Engineer: An arginine on one helix of our target, a nucleotidyltransferase family protein, sits amid the framework residues of a nanobody binder.

The target sequence is: MDATLLADIDRRAAIEATSRSSVIRAALQAYLAGAPRGVLKISADSLRRIAEIGDRYGLASLEVFGSVAAGTATPASDVDLLYELRPGRRLGWEIEDLTAELAEVFGRPVDLVARTALHPRLKDAVLNQAQAIYAT

The starting nanobody is: EVQLVESGGGLVQPGGSLRLSCAASGGTRRSRTMGWFRQAPGKEREFVAAILVRRGIAAYADSVKGRFTISADNSKNTAYLQMNSLKPEDTAVYYCAKYDPLGEEDWGQGTLVTVSS

Computed backbone of the complex, before any changes:
């Protein structure tokens, strides 16, 4: 652990009138809990429904990103989803049905983005906080 | 049926600025991603910048980072490219591209930017 990080931790500990180890423990606990903070709580039934939808539409992957993945979503926020199709699969107008079925599972509007629409430089920024919810 | 119209190109001196606009009309689906590409004479088309319209997440080619800024107005289905500190090597035809929810791309006809003293 580098000296700059340790100094920042010690400064925080002094401000909070606690120990270095308590600040580290709290940070690790927040980090571990924070992983779920950006993720919708998705029940086993919902994941099963997503898998059935993904299989039926020929998805290779589906990932949550944006404010939901980052933990900044509001009740009015759309669920941003990044999708990829299996080789040879095309959707056309079926994307409207896919969007509607996913919206039913999440109980809120869904916004679909094709993975192929992301330039590699843009993809890096998006995937930094993305979470897989379906994969083959 | 989707129409992309670039505007804002022209002749400018080195160190100058231009702002490009790309207005999308027609079609049935709003853009998810919009971007700018350029092609200098005798060279391959190269990436300049892209933006994820709803989220505002942007990315840039190394050669323009810090000088160019992409932005978008989702309500007008329009992207902008602010080009500052222009150099002669920025001389090119600039093309706008948009991508719909299916990942299908549409291109504009291009607008010429010339940076010359």
């Amino acid at each position: 652990m580098d000296a700059t990080l340790l100094a920042d931790i010690d400064r925080r500990a002094a401000i909070e009138a606690t120990s270095r180890s308590s600040v580290i423990r709290a940070a690790l606990q927040a980090y571990l809990a924070g992983a779920p903070r950006g993720v919708l709580k998705i029940s086993a039934d919902s994941l099963r429904r997503i898998a059935e939808i993904g299989d039926r539409y020929g998805l290779a992957s589906l990932e949550v990103f944006g404010s939901v993945a980052a933990g900044t979503a509001t009740p009015a926020s759309d669920v941003d989803l990044l999708y990829e199709l299996r080789p040879g699969r095309r959707l056309g107008w079926e994307i409207e049905d896919l969007t509607a079925e996913l919206a039913e599972v999440f109980g809120r509007p869904v916004d679909l983005v094709a993975r192929t629409a992301l330039h590699p430089r843009l993809k890096d920024a998006v995937l930094n906080q993305a979470q897989a919810i379906y994969a083959t | 049926e989707v129409q992309l119209v670039e505007s804002g190109g022209g002749l400018v001196q080195p160190g100058g600025s231009l702002r490009l606009s790309c207005a999308a009309s027609g079609g049935t689906r709003r853009s998810r991603t919009m971007g700018w590409f350029r092609q200098a004479p005798g060279k391959e088309r190269e990436f300049v910048a892209a933006i994820l319209v709803r989220r505002g997440i942007a990315a840039y080619a190394d050669s323009v980072k810090g000088r160019f800024t992409i932005s978008a107005d989702n309500s007008k289905n329009t992207a902008y490219l602010q080009m500052n500190s222009l150099k002669p090597e920025d001389t090119a035809v600039y093309y706008c591209a948009k991508y719909d929810p299916l990942g299908e791309e549409d291109w504009g006809q291009g607008t010429l930017v010339t940076v010359s003293s």

How do they meet?

Analyst: Every structure and outcome here is a computational prediction, with no assay behind it. Numbering each chain sequentially, that arginine is R121, met by the binder's F47, A59, Y60 and D62. Binder arginines also pair with the target's D78, D80 and D111, while CDR3 reaches its Y83, I95 and A117. Each step alters the template, meaning the best design so far.

Engineer: Does the binder's Y99V/G103N variant bind more tightly than the starting template?

Analyst: No, predicted binding is far weaker. In CDR3, Y99 rests against target A117, and G103 grazes target A114, T116 and A117. The variant has no reliable pose, and this step cannot separate the two swaps.

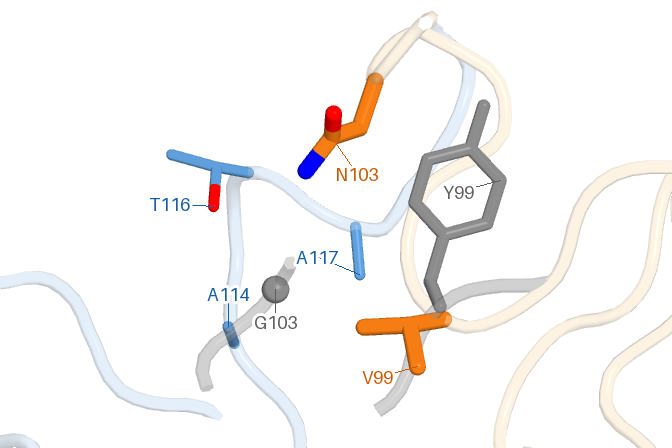
Y99V/G103N is laid onto the earlier pose, with old side chains gray, new ones orange, and target A114, T116 and A117 blue. Only one of the repeated predictions is pictured each time, with dashes for its possible hydrogen bonds; the text follows the consensus of the predictions, so the two can differ.

Engineer: How is binding affected by R54Y?

Analyst: Very negatively, in the prediction. R54 in CDR2 forms salt bridges with target D78 and D111. Tyrosine yields no dependable placement, probably because a neutral ring cannot replace the positive charge between two carboxylates.

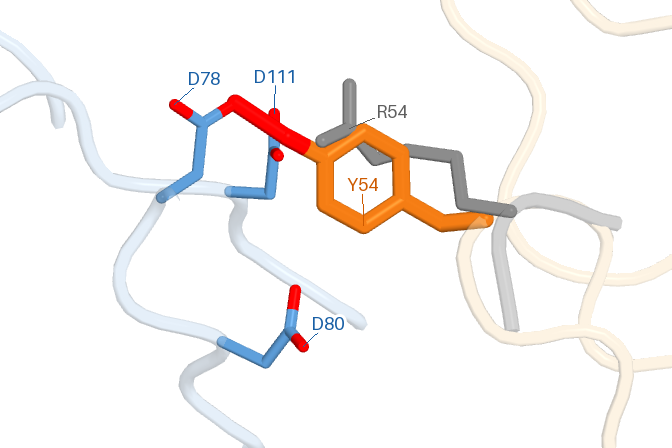
R54Y is shown with target D78, D80 and D111.

Engineer: True or false: G103K changes binding very little.

Analyst: False; computed binding deteriorates sharply. Glycine lies close to target A114, T116 and A117 without needing room for a side chain. Lysine may crowd that spot, and the complex becomes uncertain.

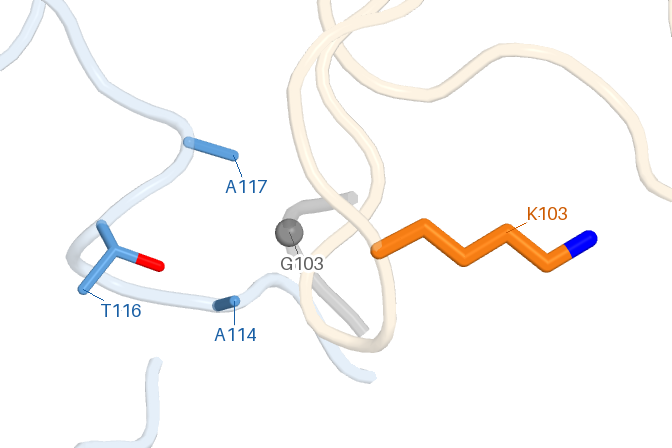
G103K is overlaid on the earlier pose beside target A114, T116 and A117.

Engineer: Is L102F a stronger binder than the template, or a weaker one?

Analyst: A much weaker one, as modelled. L102 in CDR3 nestles against target G92 and I95, whereas phenylalanine gives no trustworthy pose. Both are hydrophobic, which suggests the rigid ring has the wrong size or shape.

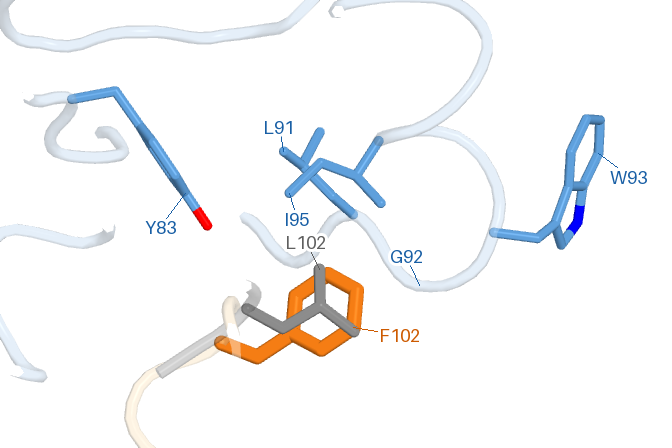
L102F is superimposed on the earlier pose near target Y83, L91, G92, W93 and I95.

Engineer: True or false: Y99F makes the nanobody a weaker binder.

Analyst: True, it is predicted to be far weaker. Tyrosine lies against target A117, and removing just its hydroxyl leaves no convincing pose. That polar group may matter, although the contacts reveal no hydrogen bond to explain it.

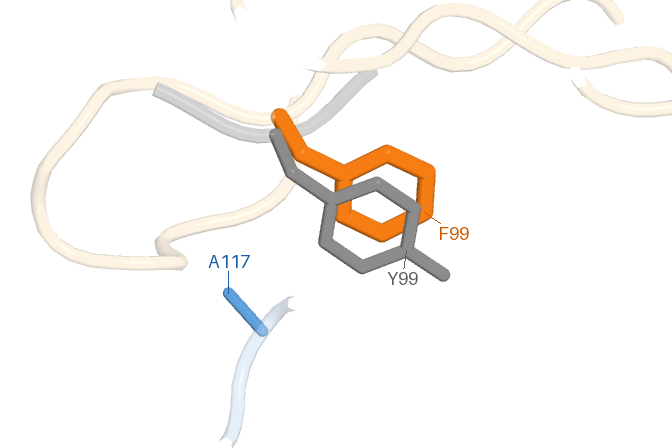
Y99F appears beside target A117.

Engineer: What happens to binding with R55Y?

Analyst: It is expected to fall steeply. R55 in CDR2 runs along target G66 and S67 and makes a salt bridge with target D80. The tyrosine variant cannot be placed reliably, plausibly because this acidic patch again loses a complementary charge.

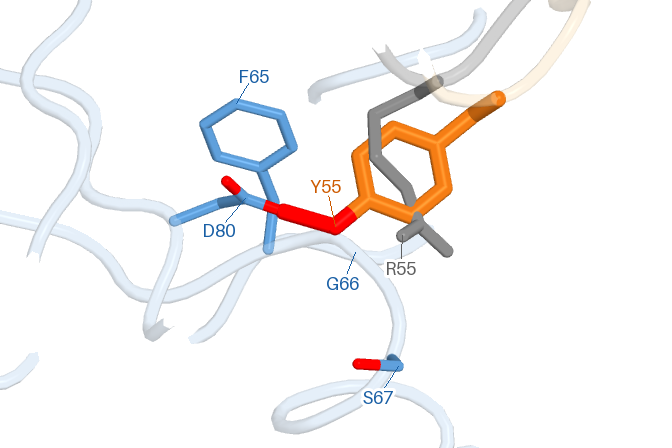
R55Y is shown with target F65, G66, S67 and D80.

Engineer: Does G103T bind more tightly than the template?

Analyst: No, modelled binding is far weaker. Glycine's light touch on target A114, T116 and A117 gives way to an uncertain pose. With threonine faring like lysine, the position seems to need glycine's smallness or backbone freedom.

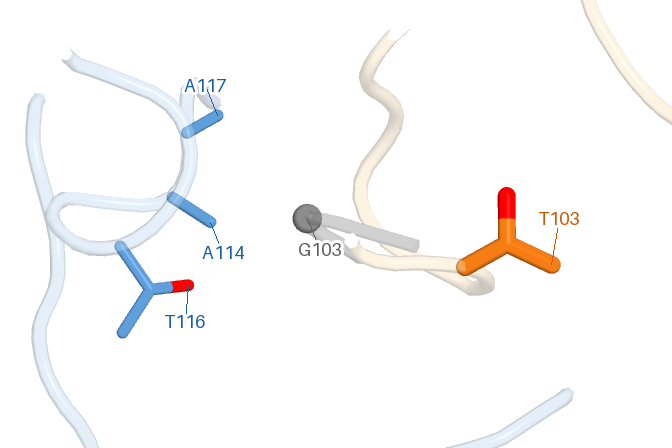
G103T is laid onto the earlier pose near target A114, T116 and A117.

Engineer: How does A59L affect binding?

Analyst: Negatively, by a large predicted margin. A59 in CDR2 tucks its methyl against target R121 and L122. No credible pose emerges with leucine, which may be too bulky to sit so near that helix.

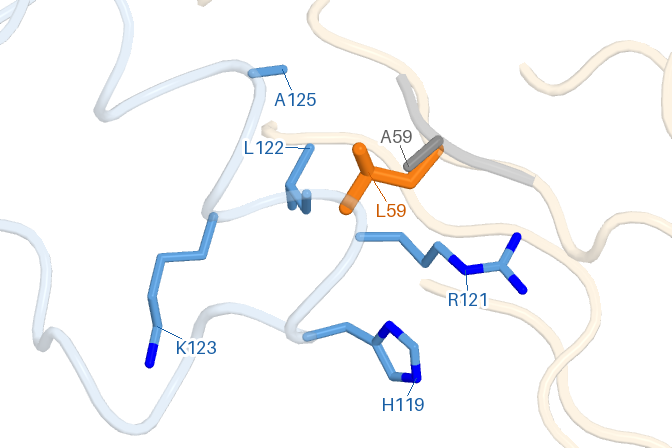
A59L is overlaid on the earlier pose beside target H119, R121, L122 and A125.

Engineer: True or false: P101A makes very little difference to binding.

Analyst: False; predicted binding improves, and P101A joins the template. Both residues at this CDR3 position hydrogen bond through their backbone to target Y83, so the contacts don't explain the gain. Removing proline's ring may let the loop settle more comfortably.

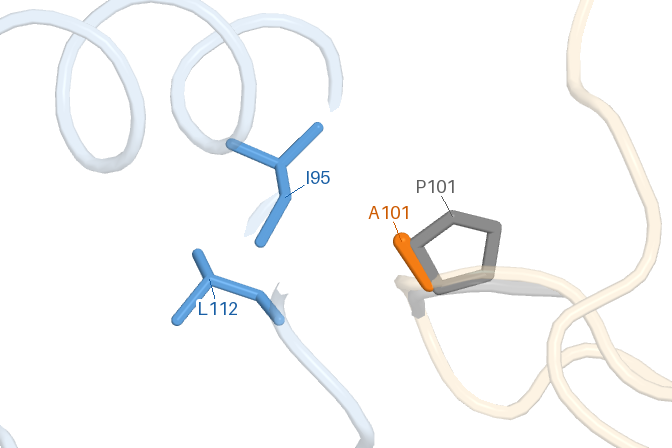
P101A appears with target I95 and L112.

Engineer: Which describes I51Y, a stronger binder or a weaker one?

Analyst: A weaker one, by prediction. Either residue at this CDR2 position only brushes target L122. Elsewhere, binder T33 gains a hydrogen bond to the target's A117 backbone, and binder A50 and R55 gain packing against target L122 and F65, respectively. Binder L52, however, loses target V126. The effect looks indirect, and the added contacts bring no net benefit.

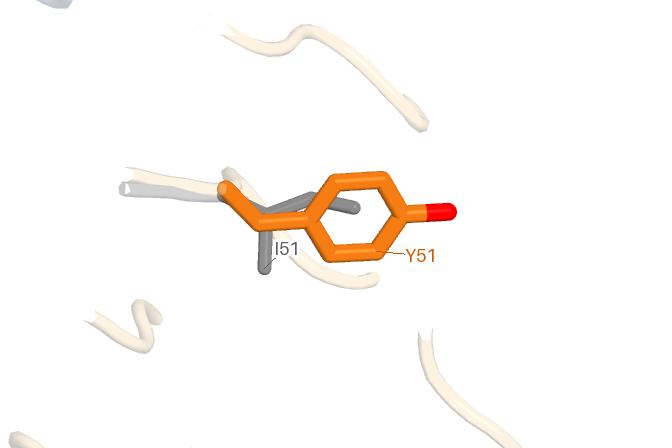
I51Y is shown with no target residue close enough to draw.

Engineer: True or false: R29N weakens the binder.

Analyst: False; computed binding barely shifts, so the template keeps R29. Neither residue at this CDR1 position holds a steady target contact, which probably explains the tolerance. Binder L52 loses target V126 here too, so that loss alone is unlikely to explain I51Y.

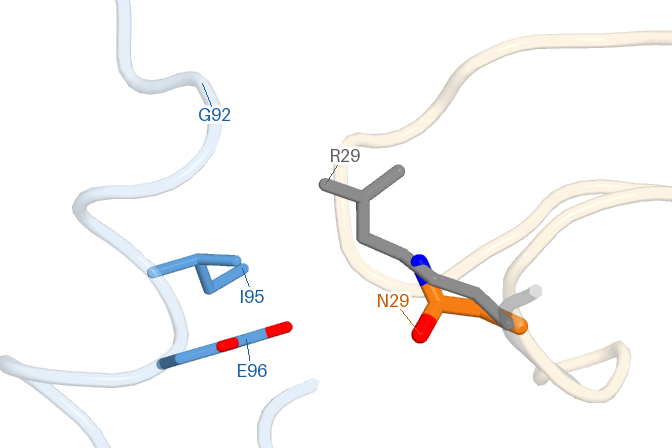
R29N is shown with target G92, I95 and E96.

Engineer: What happens to binding in the T33E variant?

Analyst: It is expected to stay put, and the template is unchanged. Threonine and glutamate at this CDR1 position both lean on target L122, although binder L52 loses its contact with target V113. The new charge finds no salt bridge and apparently offers no advantage.

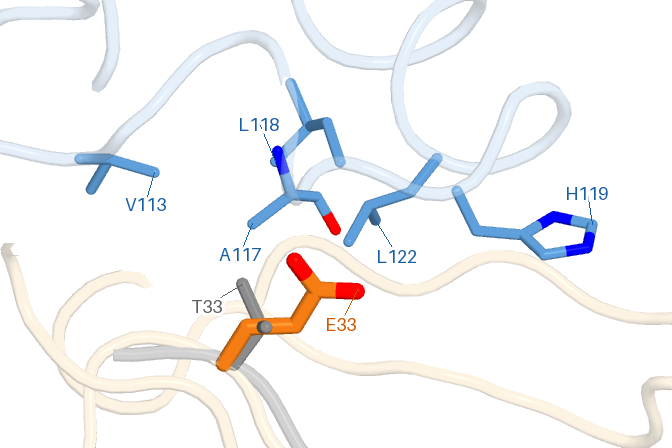
T33E appears among target V113, A117, L118, H119 and L122.

Engineer: Does T33V/Y99W bind more tightly than the template?

Analyst: Yes, far more tightly in the prediction, and both swaps are carried forward. Where T33 touches target L122, V33 meets target A117, and W99 keeps tyrosine's contact with that same alanine. A nonpolar valine and a broader ring may enclose its methyl better, but neither swap can take the credit alone.

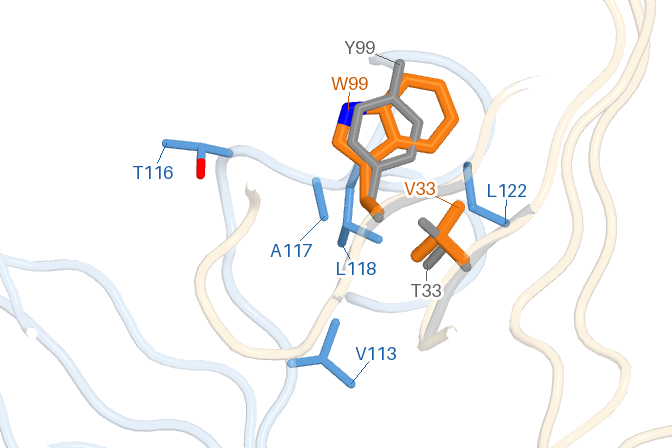
T33V/Y99W is shown with target V113, T116, A117, L118 and L122.

Engineer: How is binding affected by W99V?

Analyst: Very negatively, as computed. Valine still touches target A117, and binder V33 picks up target L122, yet that doesn't compensate. A small branched side chain presumably cannot cover the surface that tryptophan's ring does.

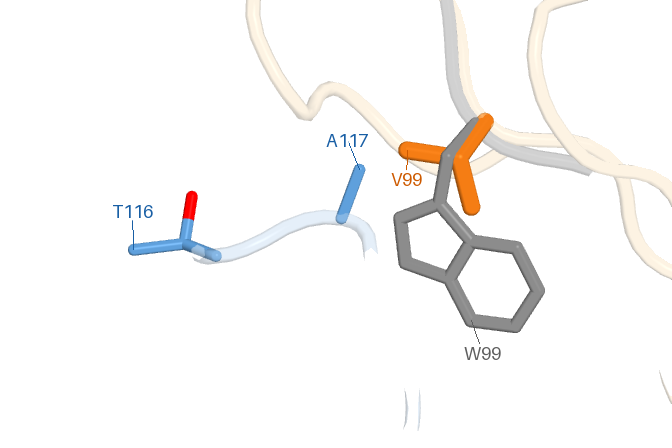
W99V appears beside target T116 and A117.

Engineer: True or false: L52V changes binding very little.

Analyst: False; modelled binding improves, and the template takes L52V. Leucine at this CDR2 position contacts target F65, V113 and V126, while valine contacts target F65 and L122. Binder I57 now reaches F65 too, though binder R32 loses its packing against V113. The shorter side chain may let CDR2 fit this hydrophobic patch more snugly.

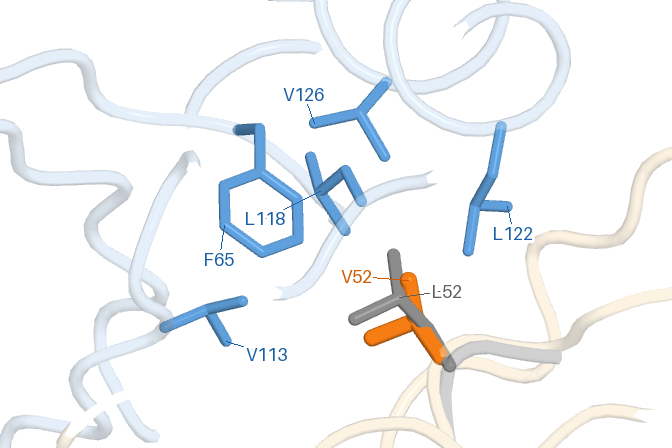
L52V is shown among target F65, V113, L118, L122 and V126.

Engineer: Is V33W a stronger binder than the template, or a weaker one?

Analyst: A far weaker one, the prediction says. Valine fits against target A117, but tryptophan leaves the pose unresolved. Since threonine, glutamate and valine are all accommodated, excess bulk is the likely cause.

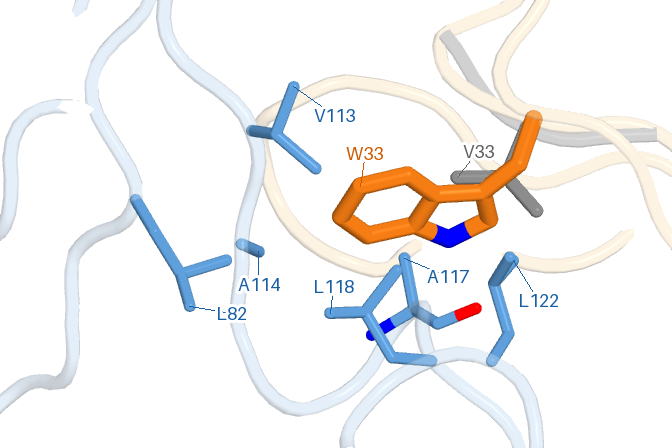
V33W is superimposed on the earlier pose near target V113, A114, A117, L118 and L122.

Engineer: True or false: R55N/I57Y makes the binder weaker.

Analyst: True, predicted binding weakens. R55 has a salt bridge to target D80 and a hydrogen bond to the target's D78 backbone, whereas N55 only hydrogen bonds to D80. Y57 keeps isoleucine's contacts with target A125 and V126 but trades target F65 for G66. Binder R54 gains contacts with D78 and a salt bridge to D80, perhaps cushioning the lost charge. Either swap could be responsible.

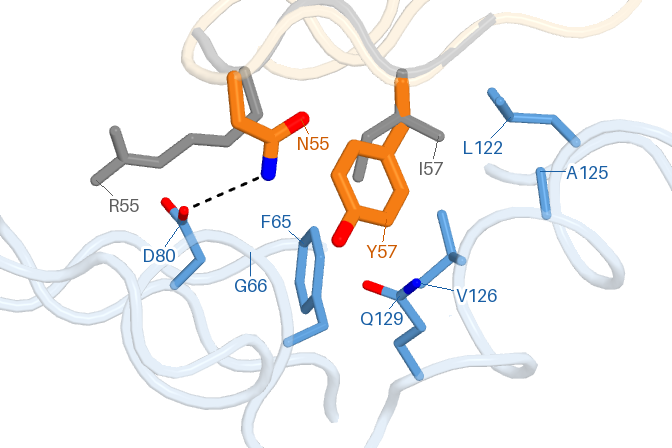
R55N/I57Y is shown with target F65, G66, D80, A125 and V126.

Engineer: What happens to binding with W99K?

Analyst: It is expected to drop greatly. Tryptophan lies against target A117, while lysine produces no reliable complex. A flexible, charged chain seems a poor substitute for a broad ring over a nonpolar methyl.

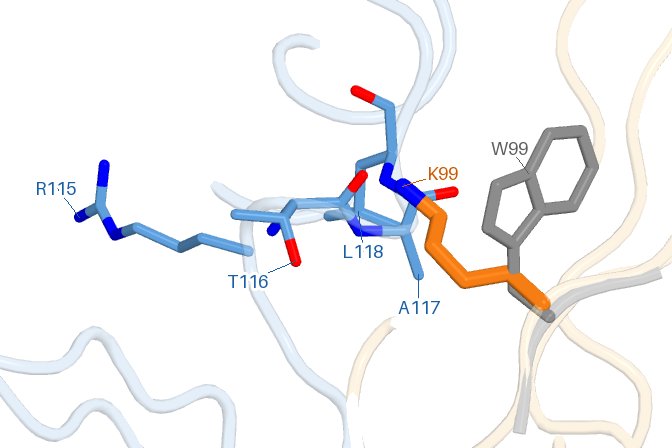
W99K is laid onto the earlier pose beside target R115, T116, A117 and L118.

Engineer: Which design comes out best overall?

Analyst: The one carrying T33V/L52V/Y99W/P101A. It is predicted to bind far better than the start, with a confidently modelled interface.

Its sequence is: EVQLVESGGGLVQPGGSLRLSCAASGGTRRSRVMGWFRQAPGKEREFVAAIVVRRGIAAYADSVKGRFTISADNSKNTAYLQMNSLKPEDTAVYYCAKWDALGEEDWGQGTLVTVSS

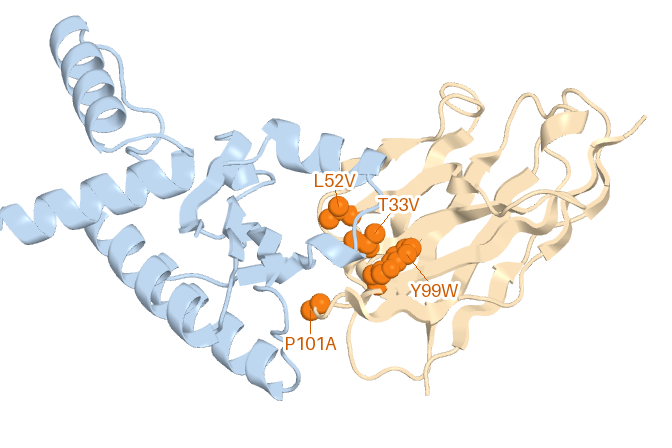
The whole final complex shows the target in pale blue and the binder in pale orange, with side chains that differ from the start as orange spheres.

Engineer: So what does this target want from a binder?

Analyst: The predictions favor positive charge facing its aspartates, with binder R32 pairing with target D111, R54 with D78, and R55 with D80. Beside them, they favor modest aliphatic side chains, binder V52 and I57, on the hydrophobic patch of target F65, L122, A125 and V126. Around target R121, the best design keeps a small A59, along with F47 packing, a Y60 backbone hydrogen bond and a D62 salt bridge, though no swap tests those last three.

At target A117, the favored pairing is a compact binder V33 with W99, a large aromatic that, like tyrosine, carries a polar group. Further along CDR3, the predictions prefer alanine to proline at 101, where the backbone bonds to target Y83, leucine at 102 against target L91, G92 and I95, and glycine at 103.

They argue against trading the binder's arginines at 54 or 55 for tyrosine, and against phenylalanine, valine or lysine at 99. They also disfavor bulk where the binder seems to have little room: tryptophan at 33, tyrosine at 51, leucine at 59, phenylalanine at 102, and threonine or lysine at 103.